# Fitting a minibinder to a Fido domain-containing protein

How does a small protein grip a surface where oily side chains lie beside charged ones? Burying the first kind is usually favorable, while taking water away from the second has a cost. That was the problem posed by a largely helical site on our target, a Fido domain-containing protein. Every structure and binding effect here was computed, and none was measured in a laboratory.

The target sequence: MSIHYLSGEEVLTVGSRACGFEVTVGERPQFEANVARPAASAFGEDAFPDLWTKGAALLHAFATTQTLVDGNKRTAWAAAWTFLIINAAAPMFPASELDGDYAEQLVLQIAAGELSVEQIAVRLRDMAPQG

The starting minibinder, 94 residues long: MEVRLKYDDGYFTIELEIDDDDDDDATYYLSLVYDEKDKKLYVDFNGDEMELDPEEFEEWIEEELEEAKKSGSEALAKLFSIVLNLYYFLFLPV

A model of the two together, with the target as the first chain:
């Protein structure tokens, strides 16, 4: 029912696992803003109305900013999918497809500023089978 | 539902607690600790503790997930499904 949002500590935890080294915050105010982004609201309305746009917002925020000393893109990817998995956004999450050439190219497009949050959400949803 | 993720010195921990389908006062608890160095998983499911290698863990949790679906327990099916998906996404090396 309620959405589980990742804490900053949880983002660093999953990012460190994905990177294979301890990720550390380099730009604290932007890091905290990125962590808070999926839950953002304006005029009493969620800025990101569903799980897929919330996950995309998290991915976009970390992939397009340099808030960590190292591991920004891998942390962005890991945090977004961990958020989606924890909240059961899809019935299945095929691990092999989430760690291949398509995933790598998508993250690079996002980091380059080529995709909106809404476009990212469509891409992420297409990677996970819907029931 | 409550979820906690922790990483400390080669030990990655998932803790998940979910309310029973029919009784909001009853809960199911699962703790999974992955020891990267020894390739071992330490499972605590409602106090039942196990030490498993990855193959044993995958077999165990897949069987528990199937049993939860057959018995109609949405809470247990959700608990095992989330843990299994996190395991595949976070714990298995590329």
């Amino acid at each position: 029912m309620s959405i589980h949002y990742l804490s900053g500590e949880e983002v660093l935890t999953v990012g460190s696992r994905a990177c294979g080294f301890e990720v550390t915050v380099g730009e604290r105010p932007q890091f905290e803003a990125n962590v808070a982004r999926p839950a953002a609201s304006a005029f009493g309305e969620d800025a990101f109305p569903d799980l897929w746009t919330k996950g995309a917002a998290l991915l976009h925020a970390f992939a397009t900013t340099q808030t960590l000393v190292d591991g920004n893109k891998r942390t962005a990817w890991a945090a977004a999918w961990t958020f989606l998995i924890i909240n059961a956004a899809a019935p299945m999450f095929p691990a092999s497809e989430l760690d291949g050439d398509y995933a790598e190219q998508l993250v690079l497009q996002i980091a380059a500023g080529e995709l909106s949050v809404e476009q990212i959400a469509v891409r992420l949803r297409d990677m996970a089978p819907q029931g | 539902m409550e979820v906690r993720l922790k990483y400390d010195d080669g030990y990655f921990t998932i803790e998940l607690e979910i309310d029973d389908d029919d009784d909001d006062d009853a809960t199911y608890y699962l703790s999974l600790v992955y020891d990267e160095k020894d390739k071992k998983l330490y499972v605590d499911f409602n106090g039942d503790e196990m030490e498993l290698d990855p193959e044993e863990f995958e077999e165990w949790i897949e069987e528990e997930l199937e049993e939860a679906k057959k018995s109609g327990s949405e809470a247990l099916a959700k608990l095992f499904s989330i843990v299994l998906n996190l395991y595949y996404f976070l714990f298995l090396p590329v």

Each round made replacements in the best design so far, which I'll call the working design.

## The second helix and the neighboring strands

Following Y88M and F91W, both in the binder's second helix, the complex showed essentially unchanged predicted binding. Methionine grazed target Ala95 just as tyrosine had. Tryptophan kept the backbone hydrogen bond to target Arg17 and also leaned against that residue, but the extra contact brought no evident benefit. We stayed with the starting design.

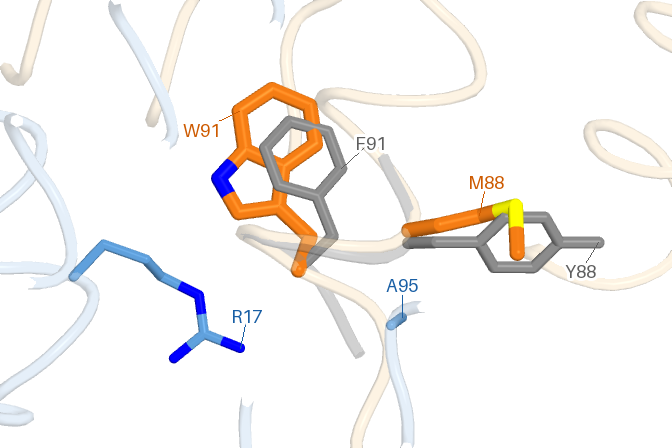
F91W and Y88M near target Arg17 and Ala95, with old side chains in gray, new ones in orange and target residues in blue. The close-ups each come from a single predicted structure, whose polar contacts are dashed; a bond that most other predictions lack is treated as absent in the text.

Round two, V3T with F12D, came out behind the working design in the predictions. On the first strand, threonine kept valine's contacts with target His4 and Ile86. On the second, aspartate traded phenylalanine's packing against target Thr13 and Arg17 for a salt bridge to that arginine. Either loss of nonpolar surface could have been responsible.

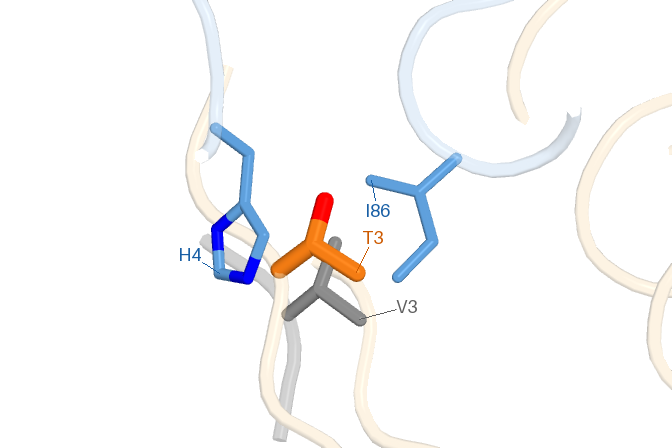
V3T beside target His4 and Ile86.

Given F12D, N85Q and F91Q, the binder was expected to bind worse. This time its Asp12 both touched and paired with target Arg17, and its Gln91 preserved the backbone bond there. In the second helix, Gln85 stayed on target Ile85 but exchanged target Phe93 for Met92. Again, a new salt bridge apparently failed to cover the losses.

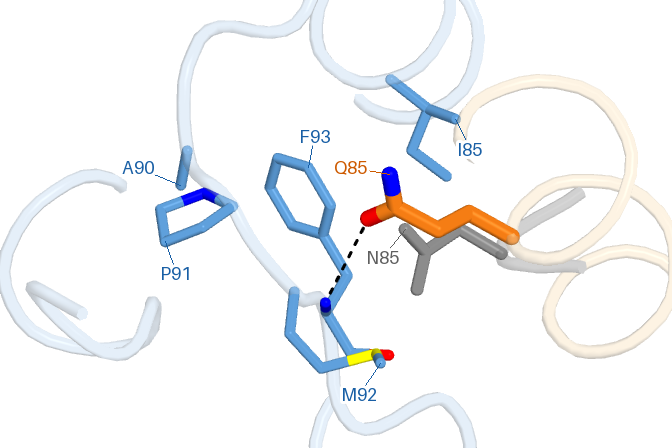
N85Q with target Ile85, Met92 and Phe93.

Carrying L90K and F91M, the binder formed a weaker modelled interaction than the working design. Lysine kept leucine's backbone bond to target Arg17 but let go of target Val14, a poor partner for a charge. Methionine rested against both target residues, though without phenylalanine's backbone bond.

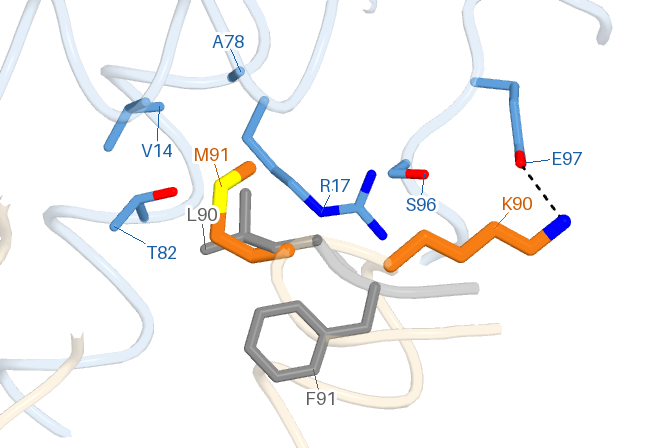
L90K and F91M near target Val14 and Arg17.

## Binder position 86 and the end of its helix

In silico, the affinity of the E36L, L86N variant declined steeply. The binder's loop residue Glu36 had formed a salt bridge with target Arg17, and its Leu86 had nestled against target Thr82, Ile85 and Ile86. The variant could not be placed reliably, so I can only infer that removing the charge, making an oily contact polar, or both did the damage.

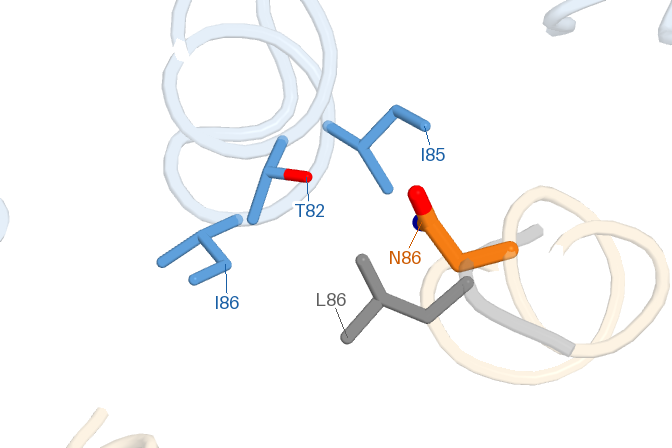
L86N superimposed on the earlier design's pose, with target Thr82, Ile85 and Ile86.

Following F12L and L86R, the complex showed severely impaired predicted binding. There was again no trustworthy arrangement to inspect. Arginine would bring a charge to the target's two isoleucines, a likely mismatch, although the binder had also lost the ring that covered target Thr13 and Arg17.

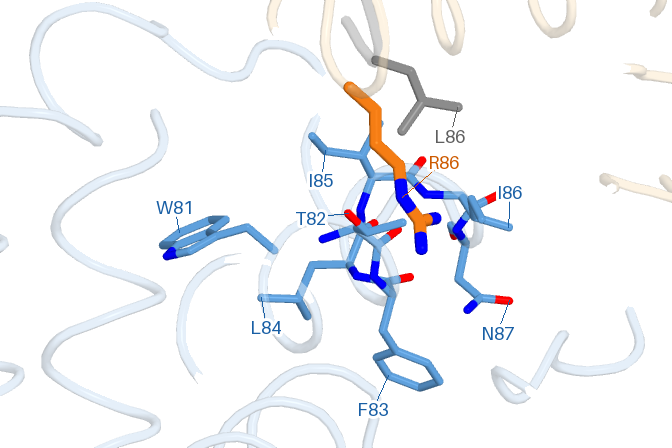
L86R superimposed on the earlier design's pose, near target Thr82, Ile85 and Ile86.

If Y88E with P93S were tested, the calculations said, it should come out ahead of the working design. Binder Glu88 only brushed target Phe93 and Ala95. At the helix's end, proline had skimmed target Arg17, whereas serine settled against target Asp99, perhaps helped by a freer backbone. Elsewhere, binder Leu5 gained a backbone hydrogen bond to target Glu10, and binder Phe91 leaned onto target Arg17. Neither replacement could be credited alone, and both entered the working design.

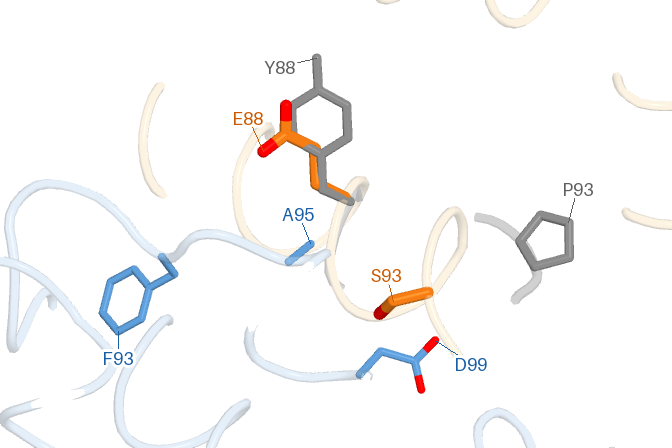
P93S and Y88E near target Phe93, Ala95 and Asp99, with the old binder overlaid on the new pose.

## Around the target's tryptophans and isoleucines

Given E36A and F89R, the binder was predicted to bind far worse. Its Phe89, on the second helix, had sat among target Trp77, Ala78, Trp81, Ile85 and Leu98. Arginine lost the first two and paired with target Asp99 instead, probably a poor exchange in so nonpolar a pocket. Alanine meanwhile gave up the salt bridge to target Arg17.

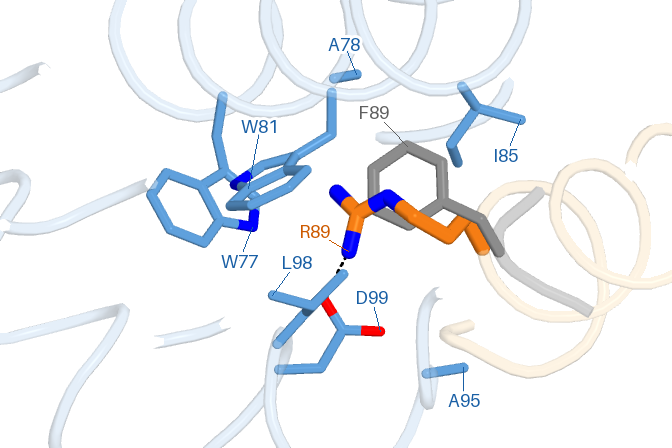
F89R among target Trp77, Ala78, Trp81, Ile85, Leu98 and Asp99.

Carrying M1V and F89Y, the binder formed a much weaker computed interaction. At the start of the chain, valine scarcely reached target Ile86, where methionine had rested. Tyrosine kept most of the pocket contacts but lost target Trp77, and nearby binder residues lost packing against target Thr82, Val14 and Arg17. The added hydroxyl may have unsettled the helix's fit.

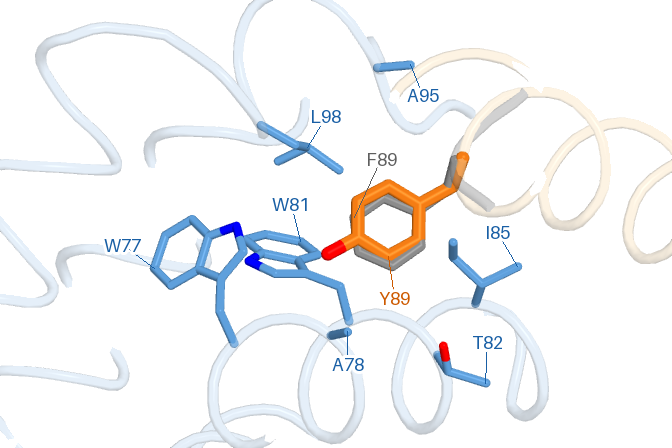
F89Y with target Trp77, Ala78, Trp81, Ile85 and Leu98.

In silico, affinity fell sharply in the round combining L5E, K6Q and L86W. On the first strand, Glu5 lost the backbone bond to target Glu10 and brought like charges near each other, while Gln6 lost a faint contact with target Thr13. Binder Trp86 merely grazed the isoleucines that leucine had fitted against, suggesting that shape mattered as well as oiliness.

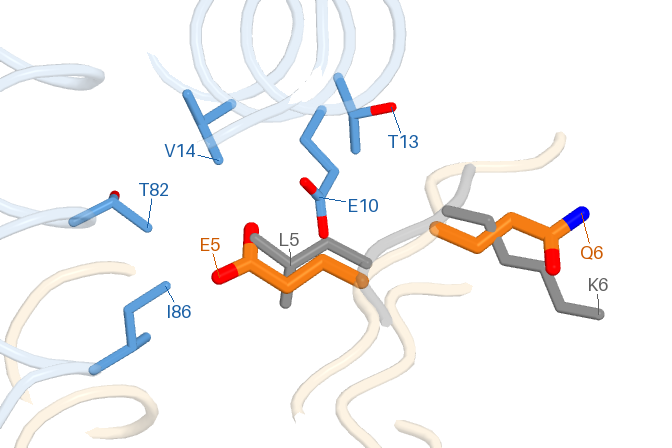
L5E and K6Q near target Glu10, Thr13 and Val14.

Following L5V and F89M, the complex showed greatly impaired modelled binding. Valine preserved the backbone bond to target Glu10. Methionine touched target Trp81, Thr82 and Ile85 but no longer Trp77, Ala78 or Leu98. A flexible chain seemed a poor substitute for a broad ring, though valine may have contributed to the loss.

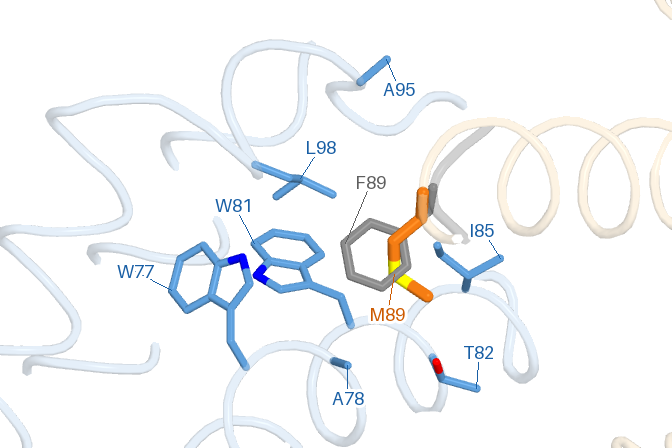
F89M among target Trp77, Trp81, Thr82, Ile85 and Leu98.

## The loop, the helix and the outer surface

Round twelve, K6Y with E36D, was predicted to come out ahead of the working design. Binder Tyr6 lightly touched target Glu9 as well as Thr13, and the shorter Asp36 retained the salt bridge to target Arg17. Binder Tyr7 gained packing against target Thr13, while binder Ser93 eased off target Asp99. These small shifts offered no clear explanation, but both replacements were carried forward.

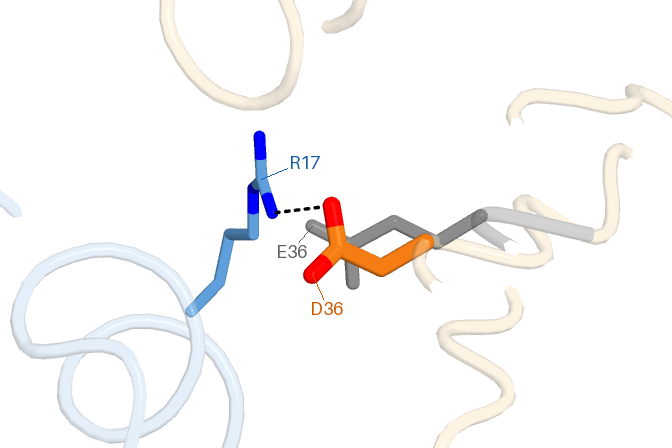
E36D beside target Arg17.

Given L86R and S93R, the binder was expected to bind far worse. No dependable complex emerged. Its Ser93 had by now been only loosely touching target Asp99, so my suspicion fell mainly on the charge replacing its Leu86, as in round six.

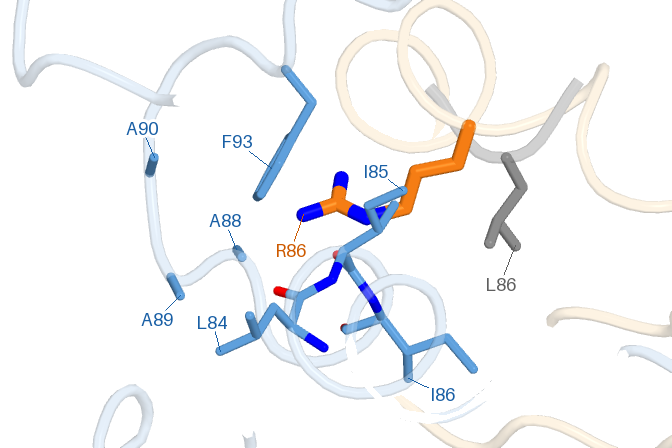
L86R superimposed on the earlier design's pose, near target Ile85, Ile86 and Phe93.

Carrying D19Q, D22E and E64K, the binder formed a predicted interaction that roughly matched the working design's. These positions, in its second strand, a loop and its first helix, had no lasting contact with the target before or after, which probably explained the indifference to charge. None of the replacements was kept.

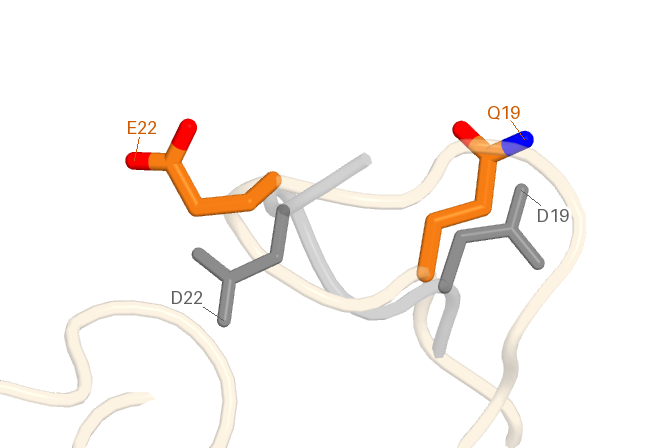
D19Q and D22E, with no target residue near enough to draw.

## Around target Thr13 and Arg17

In silico, the affinity of the Y7F, F12Y variant was on par with the working design. Binder Phe7 lost tyrosine's backbone bond and close packing with target Thr13. Binder Tyr12 stayed on target Arg17 and shifted from target Ser16 to Thr13, possibly compensating. The working design stood.

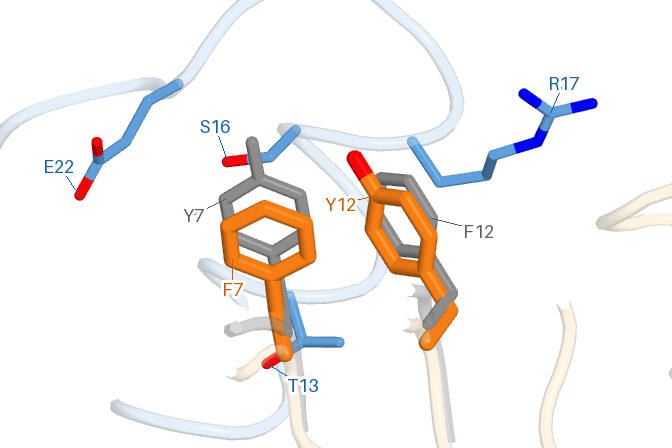
F12Y and Y7F with target Thr13, Ser16 and Arg17.

Following D21S, S31K and F91I, the complex showed improved predicted binding. The first two, in a loop and the third strand, held no steady contact with the target. Isoleucine gave up the ring's packing against target Arg17 but kept the backbone bond. Binder Val94 now lay against target Arg17 and Ala18, and binder Tyr7 hydrogen-bonded to that arginine's backbone. The smaller side chain may have made room, though no variant isolated it. All three joined the working design.

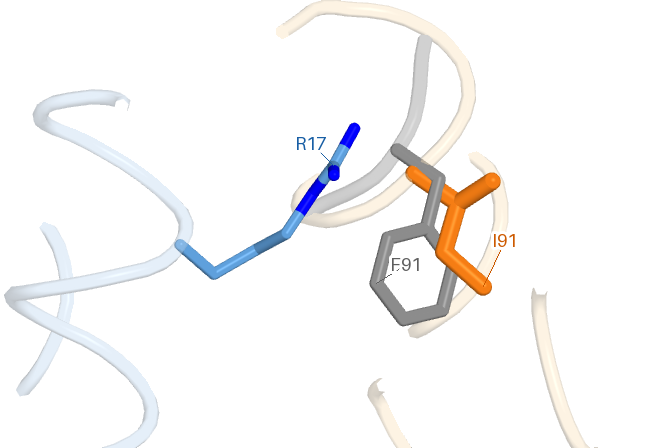
F91I beside target Arg17.

If L5A, L86Y and V94L were tested together, the prediction was that they would fall far behind. At the binder's tail, leucine kept valine's contacts with target Arg17 and Ala18. But alanine lost the backbone bond to target Glu10, and tyrosine only skimmed target Ile85, where binder Leu86 had engaged both isoleucines. Like tryptophan, it may have been too bulky.

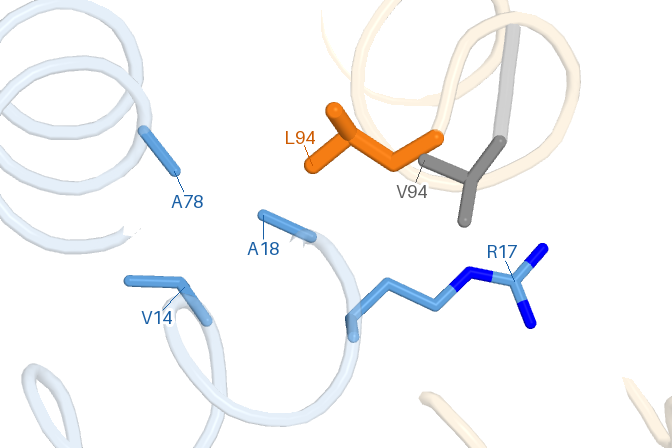
V94L near target Val14, Arg17 and Ala18.

Given E2K, Y7F and I18M, the binder was expected to bind about the same. Its strand positions 2 and 18 stayed out of steady contact. Phe7, lacking the hydroxyl, lost the bond to the backbone of target Arg17 but lay across target Thr13, Ser16 and Arg17, perhaps an even trade. These replacements were left behind.

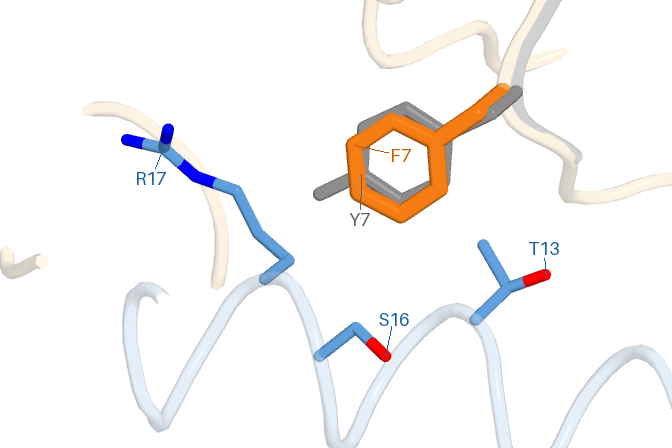
Y7F with target Thr13, Ser16 and Arg17.

## The whole interface

The best design came from round sixteen. It carried K6Y, D21S, S31K, E36D, Y88E, F91I and P93S, had a confidently modelled interface, and was predicted to bind far better than the start.

Its sequence: MEVRLYYDDGYFTIELEIDDSDDDDATYYLKLVYDDKDKKLYVDFNGDEMELDPEEFEEWIEEELEEAKKSGSEALAKLFSIVLNLYEFLILSV

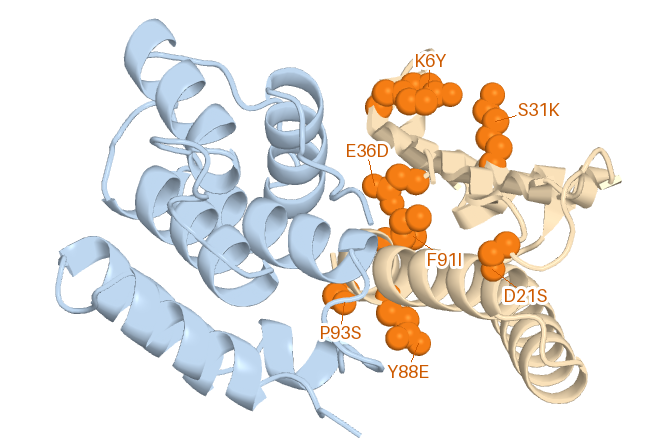
The final complex, with the target in pale blue, the binder in pale orange and side chains that differ from the start as orange spheres.

So what did this target want? The predictions favored a nonpolar face on the binder's second helix: Phe89 in the pocket by target Trp77 and Trp81, Leu86 against target Ile85 and Ile86, and Leu90 on target Val14. Every round that replaced binder Leu86 or Phe89 fared far worse, although each included other replacements.

Around target Arg17, they favored an acidic side chain at binder position 36, aromatic rings at 7 and 12, and backbone hydrogen bonds from 90 and 91, the latter needing no ring. They argued against aspartate at binder position 12, lysine at 90, anything polar or bulky at 86, and even such near relatives of phenylalanine as tyrosine or methionine at 89.